A tryptophan on a helix, beside a proline-containing loop, is the most distinctive residue of this site on a response regulator from Plastoroseomonas hellenica. The design is a 72-residue helical minibinder. All structures and binding effects here come from calculation, not experiment.

Target sequence: MIHAQTPARRWDDRTRDGRGVHFGRTEHMTRDRPERATVLVVEDEWLIATAIAHDLQSLDCRVLGPAPSVAVARALLEDEVPQAALLDIRLGRETVFALADLLADRKVPFAFLTAFTRDDLPPRFADCPLLTKPLGGGALKAEVAALLWP

Starting binder: DDLRRILRDFQEIMYDLMQILFDLYQSVVADDDDGDDDSRVAARMLERLFRTLESVYRFIIDFLLRRIEADQ

In silico complex, binder last:
């Protein structure tokens, strides 16, 4: 029975799709594979949020959201706690600071995003990381790494 | 509950769609070095599509959030 193995991955008539399709089913998760870090993105401009999420995926991060408002972000946080967050300071007419307080209480590290103008931060956030939009890929990568692996 | 799951699933679908359109837009803009009017028209049409989809997205998200808040 030594030569019982055939290259069954080419085609197999036992499937309805019968075209020799074999896909890897990961029946067991290996414990030596690192899990992807999940990063919450809160940004009300959809195209900017999409670009940030695209850059995070190139860093092998899973994106929670992007959320266009504090309300959407809070709803997402009911089911999952991210490893880090990127928070646009101004979300239309509201600010992100109440959400930042929630994340601080949960010990989730975060950085603020701002347009090319510097916004005043409340004193409790004066030392928090701040990134200027538009985000260069290098600046985003460095800050995300610092948040995830301080 | 089911409403938060629907919100999350809708978010994923719209984000996936947006990624596809973003890639298409980047392709159209990258090919505009020919100075082709058709490329500029296509880019403007895609920008209008983005804005329309964003309006639909915000409407549905606002609706789902109000339903979630009403259930609490």
């Amino acid at each position: 029975m030594i030569h019982a193995q055939t290259p069954a991955r080419r085609w197999d008539d036992r499937t309805r799709d019968g075209r020799g399709v074999h896909f890897g089913r990961t029946e067991h998760m290996t414990r030596d594979r690192p899990e992807r870090a999940t990063v919450l993105v809160v940004e009300d401009e959809w195209l900017i949020a999409t670009a940030i999420a695209h850059d995070l995926q190139s860093l092998d991060c899973r994106v929670l959201g992007p959320a266009p408002s504090v309300a959407v972000a809070r709803a997402l946080l009911e089911d999952e706690v991210p490893q880090a967050a990127l928070l646009d300071i101004r979300l239309g007419r509201e600010t992100v600071f109440a959400l930042a307080d929630l994340l601080a209480d949960r010990k989730v590290p975060f950085a603020f995003l701002t347009a090319f103008t510097r916004d005043d931060l409340p004193p409790r956030f004066a030392d928090c990381p701040l990134l200027t939009k538009p985000l260069g890929g290098g600046a985003l990568k460095a800050e995300v790494a610092a948040l995830l692996w301080p | 509950d089911d409403l938060r799951r629907i919100l999350r699933d809708f978010q994923e679908i719209m984000y996936d769609l947006m990624q596809i359109l973003f890639d298409l837009y980047q392709s159209v803009v990258a090919d505009d070095d020919d100075g082709d009017d058709d490329s500029r028209v296509a880019a403007r049409m895609l920008e209008r599509l983005f804005r329309t989809l964003e309006s639909v997205y915000r409407f549905i998200i606002d609706f789902l959030l109000r339903r979630i808040e009403a259930d609490q």

Each variant is compared with the template, the best design so far. Residues belong to the binder unless marked as the target's.

## Variant 1

The starting design has no reliable placement on the target, so its contacts are unknown. What do Q19R in helix 1 and F50M in helix 2 do?

Prediction: The pair is predicted to impair binding. Placement stays uncertain, leaving no contacts to explain why.

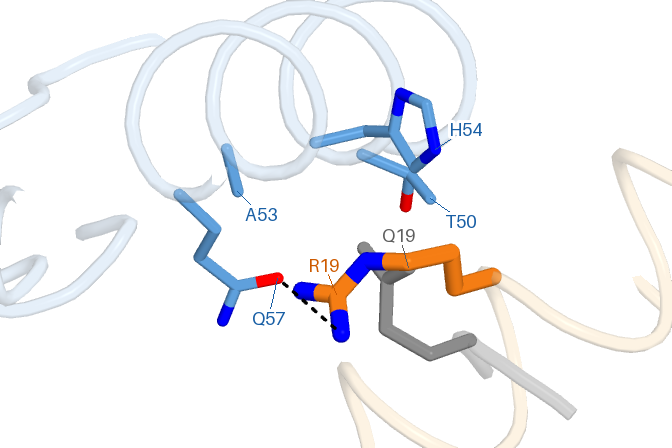
Q19R near target T50, H54 and Q57, with the old side chain gray, the new one orange and target residues blue. Dashes in these pictures mark polar contacts in a single prediction; the text counts only contacts that most of the models share.

## Variant 2

What follows from E54L, which trades an acid on helix 2 for a hydrophobic side chain?

Prediction: A predicted loss. With neither design reliably placed, the cause is unclear.

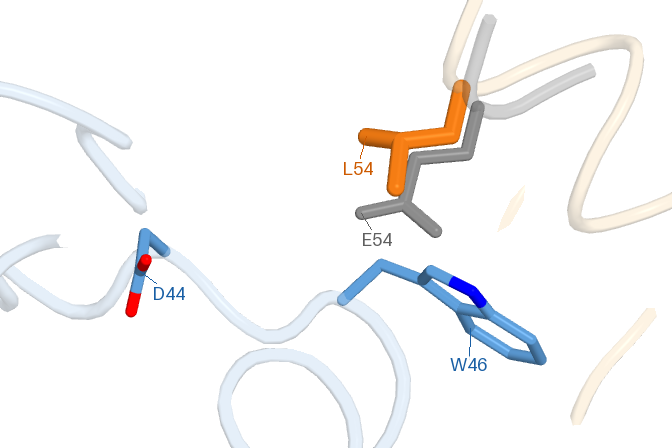
E54L beside target D44 and W46.

## Variant 3

Q11W adds an aromatic side chain to helix 1, while Y57L removes one from helix 2. How does the exchange fare?

Prediction: The predicted effect is negative, again without a dependable structure to interpret.

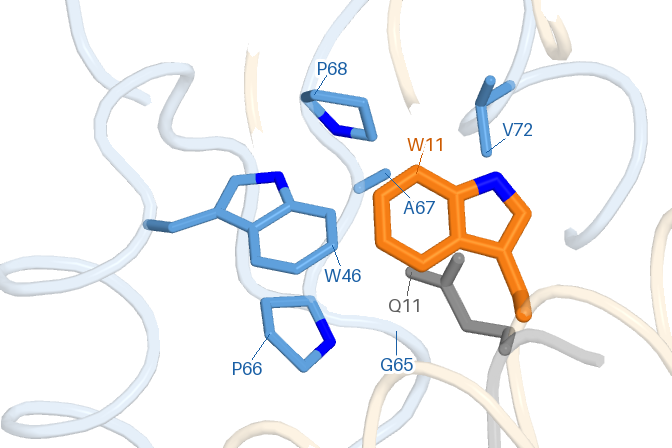
Q11W near target W46, G65 and P66.

## Variant 4

What happens when Y15N and M18S put smaller, polar side chains on helix 1?

Prediction: A large predicted gain makes this the template. The binder now has a defined position: N15 hydrogen-bonds to the backbone of target G65, while S18 touches target W46 and hydrogen-bonds to target T50. Smaller residues may let the helix approach closely, though neither substitution is tested alone here.

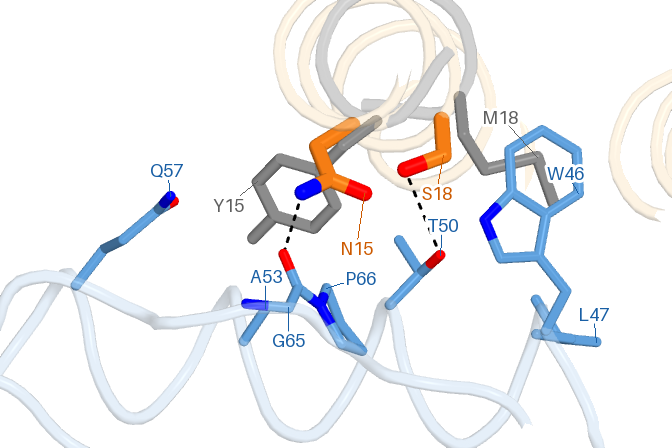
Y15N and M18S with target W46, T50 and G65.

## Variant 5

E54 lies against target W46 and hydrogen-bonds to its backbone. What does the charge reversal E54R do?

Prediction: It is predicted to diminish binding. R54 still touches target W46 and forms a salt bridge and backbone hydrogen bond with target D44. However, S18 loses its bond to target T50, and L53 leaves target W46, which may outweigh the new attraction.

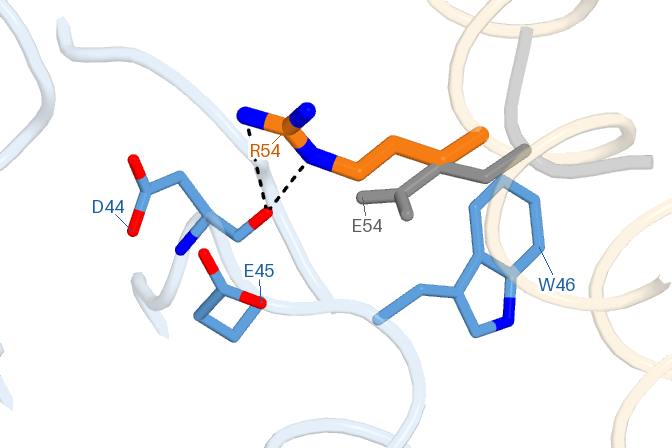
E54R with target D44, E45 and W46.

## Variant 6

F22 on helix 1 covers target L47, T50, A51 and H54, and L53 on helix 2 meets target W46. How do F22V and L53I compare?

Prediction: Together they are predicted to destabilize the complex severely, and no clear arrangement remains. Valine probably cannot span the ring's patch, and both β-branched replacements suit helices less well.

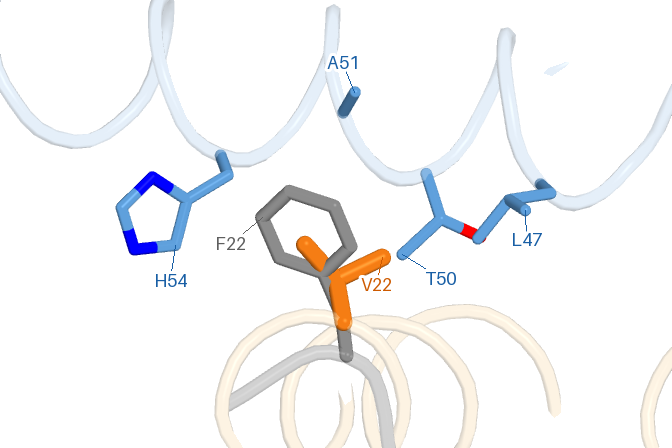
F22V overlaid on the template's pose, with target L47, T50, A51 and H54.

## Variant 7

N15 and E54 hydrogen-bond to the backbones of target G65 and W46, respectively. What comes of combining N15Y and E54R?

Prediction: The predicted loss is large, and placement becomes uncertain. Since E54R alone costs less, the bulky tyrosine probably adds to the damage.

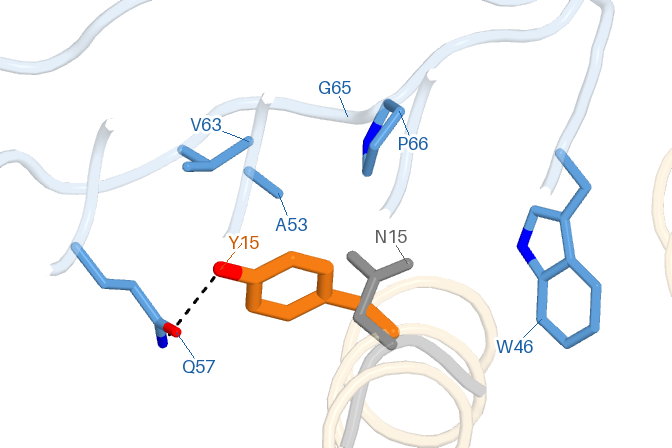
N15Y near target W46, G65 and P66.

## Variant 8

Q11 hydrogen-bonds to the backbone of target P66. What is the effect of Q11Y?

Prediction: Tyrosine is predicted to impair binding, and the binder no longer docks reliably. The ring may be too large to sit against this loop.

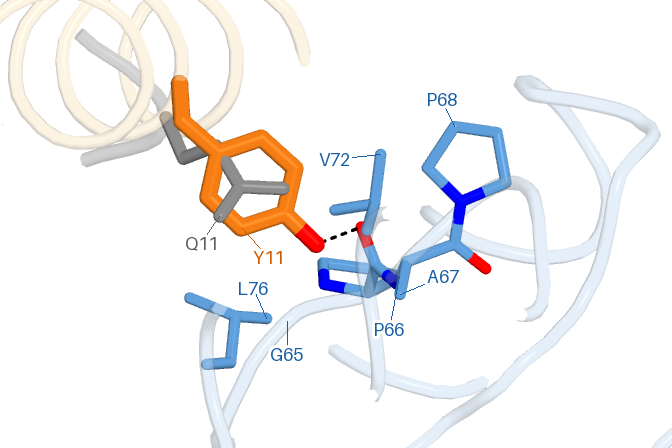
Q11Y beside target G65, P66 and V72.

## Variant 9

F50 rests against target W46 and L47. What does F50M do by itself?

Prediction: The predicted effect is strongly negative, with no trustworthy placement. Although hydrophobic, flexible methionine probably cannot replace a broad, rigid ring against the tryptophan.

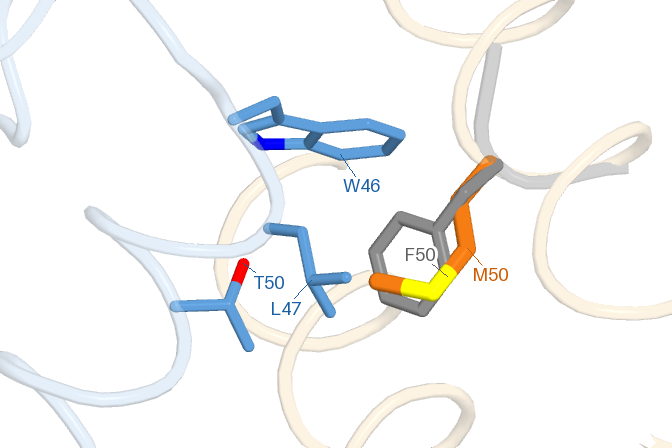
F50M overlaid on the template's pose, with target W46, L47 and T50.

## Variant 10

Like F50, Y57 touches target W46, and it also hydrogen-bonds to the backbone of target P66. What if F50L and Y57I make both aliphatic?

Prediction: This is predicted to diminish binding sharply, leaving the complex ill defined. Lost aromatic packing and the missing hydroxyl are plausible causes, but their shares cannot be separated.

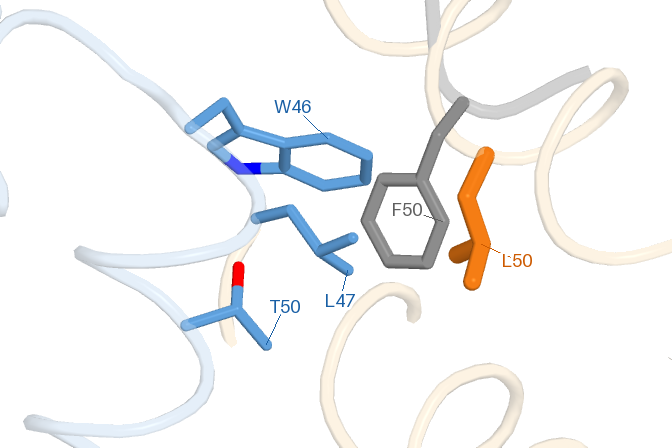
F50L beside target W46, L47 and T50.

## Variant 11

On helix 2, E54 reaches the backbone of target W46, and R58 leans on target P68. How do the shorter side chains of E54D and R58N fare?

Prediction: A heavy predicted loss, without a clear docking position. Aspartate keeps the charge, so reduced reach at either position, or the loss of arginine's charge, may be responsible.

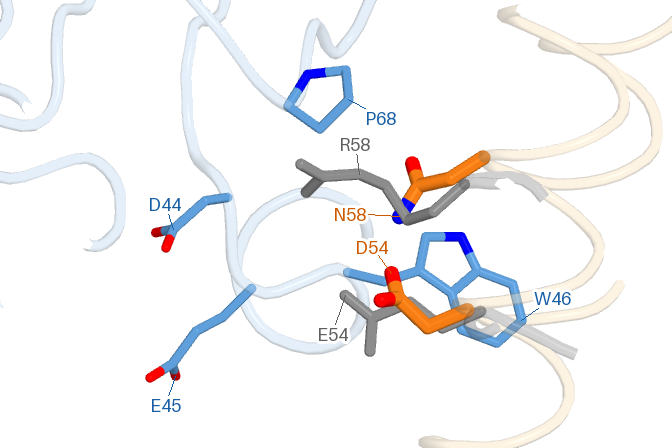
E54D and R58N with target D44, W46 and P68.

## Variant 12

Y57 spans target W46 and the backbone of target P66. What happens when Y57G removes its side chain?

Prediction: Glycine is predicted to destabilize the complex greatly, and placement is unreliable. It offers neither ring nor hydroxyl, and may also loosen helix 2.

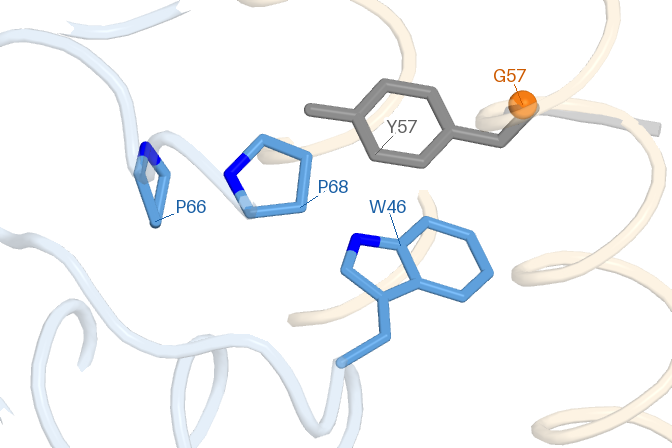
Y57G overlaid on the template's pose, with target W46, P66 and P68.

## Variant 13

Q11T shortens the side chain that hydrogen-bonds to the backbone of target P66. What is the result?

Prediction: It is predicted to boost binding greatly and joins Y15N and M18S in the template. T11 gives up that bond and nestles against target G65. Along helix 1, R4 gains a salt bridge to target E78 and L7 meets target L76.

There are costs: N15 and E54 lose their backbone bonds, F22 leaves target L47, and R8 nears the like-charged target R62. A compact residue probably seats the helix well enough to repay them.

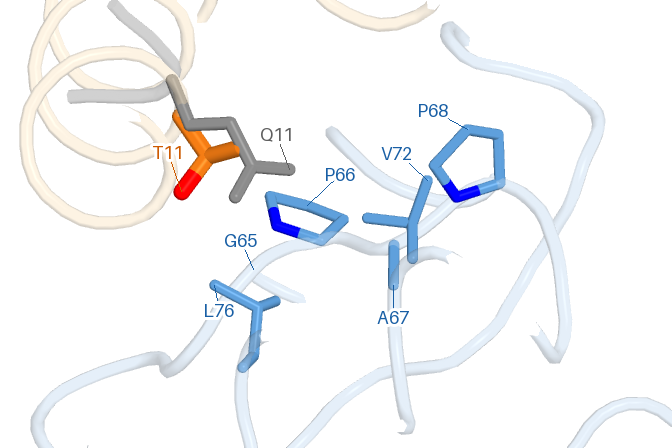
Q11T with target G65, P66 and L76.

## Variant 14

N15 now rests on target P66. What does N15Y do in this setting?

Prediction: The predicted effect is negative. Y15 touches target W46, A49, T50 and P66, but the salt bridges from R4 to target E78 and from R8 to target D79 disappear. The ring may shift the helix, gaining local packing at the expense of distant contacts.

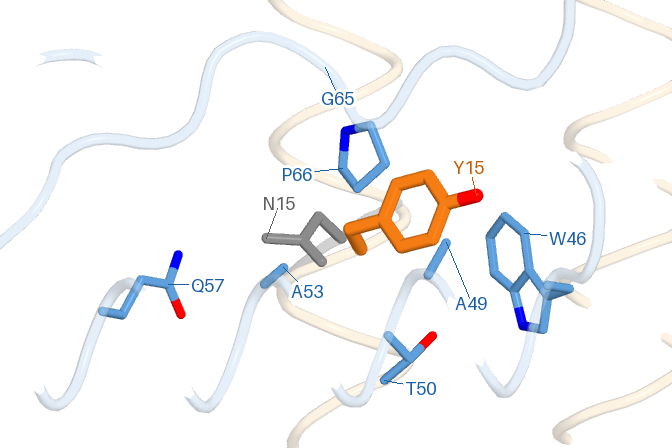
N15Y among target W46, A49, T50 and P66.

## Variant 15

E12 on helix 1 forms a salt bridge with target R62, and N15 touches target P66. What if E12D accompanies N15Y?

Prediction: The pair is predicted to impair binding severely. D12 loses the bridge and only grazes target G65, while Y15 meets target W46, A49 and P66. Q19 also leaves target Q57, and D23 loses its hydrogen bond to target H54. Because N15Y alone is milder, glutamate's extra reach probably matters.

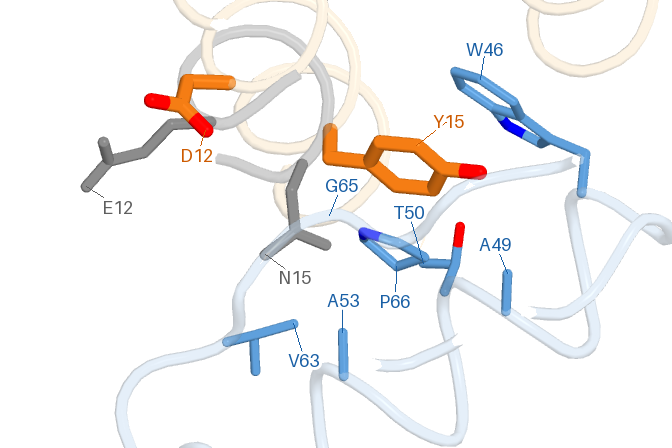
E12D and N15Y near target W46, G65 and P66.

## Variant 16

R4 pairs with target E78, and L7 sits against target L76. What follows from R4E and L7Y?

Prediction: A large predicted loss, with no dependable placement. E4 may repel the acidic target E78 and D79, tyrosine may crowd the leucine's space, or both.

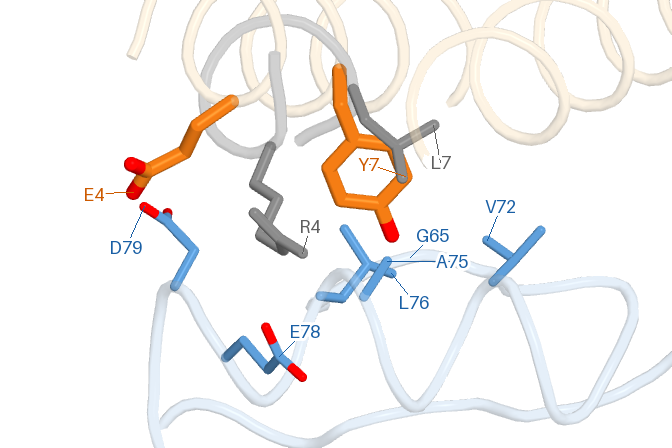
R4E and L7Y overlaid on the template's pose, with target L76, E78 and D79.

## Variant 17

L65, late in helix 2, touches target A71. What does moving its branch point with L65I do?

Prediction: The predicted effect is about neutral, so the template keeps leucine. I65 touches target A71 and V72, while R4 switches its salt bridge to target D79 and R8 loses its own. This peripheral position seems to accept either isomer.

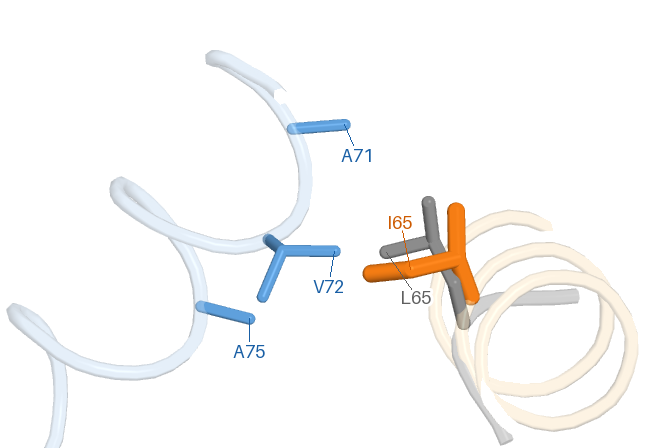
L65I beside target A71, V72 and A75.

## What this target favors

The best design is variant 13, carrying Q11T, Y15N and M18S, with a large predicted gain over the start and a confidently modelled interface.

Final binder: DDLRRILRDFTEIMNDLSQILFDLYQSVVADDDDGDDDSRVAARMLERLFRTLESVYRFIIDFLLRRIEADQ

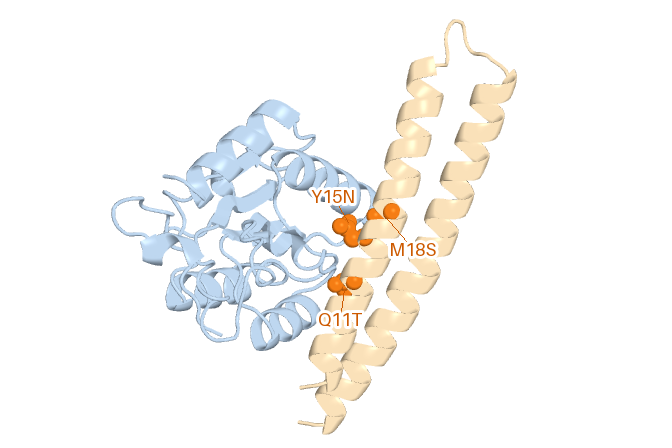
The final complex, with the target pale blue, the binder pale orange and the side chains from Q11T, Y15N and M18S as orange spheres.

The predictions favor surrounding target W46 with M14, S18, F50, L53, E54 and Y57. Single substitutions support aromatic rings at 50 and 57, and glutamate over leucine or arginine at 54. The case for a ring at 22, against the target's helix, rests on a paired change.

On helix 1, they favor compact, polar residues: T11 against target G65, N15 against target P66, and S18 bonded to target T50. Long charged side chains complete the modelled interface, with R4, R8 and E12 pairing with target E78, D79 and R62, respectively.

They disfavor bulky rings at 11 and 15, stripping the aromatics around the tryptophan, and probably shortening E12 or reversing the charge of R4. Extra local contacts do not ensure a predicted gain when others along the helices are lost.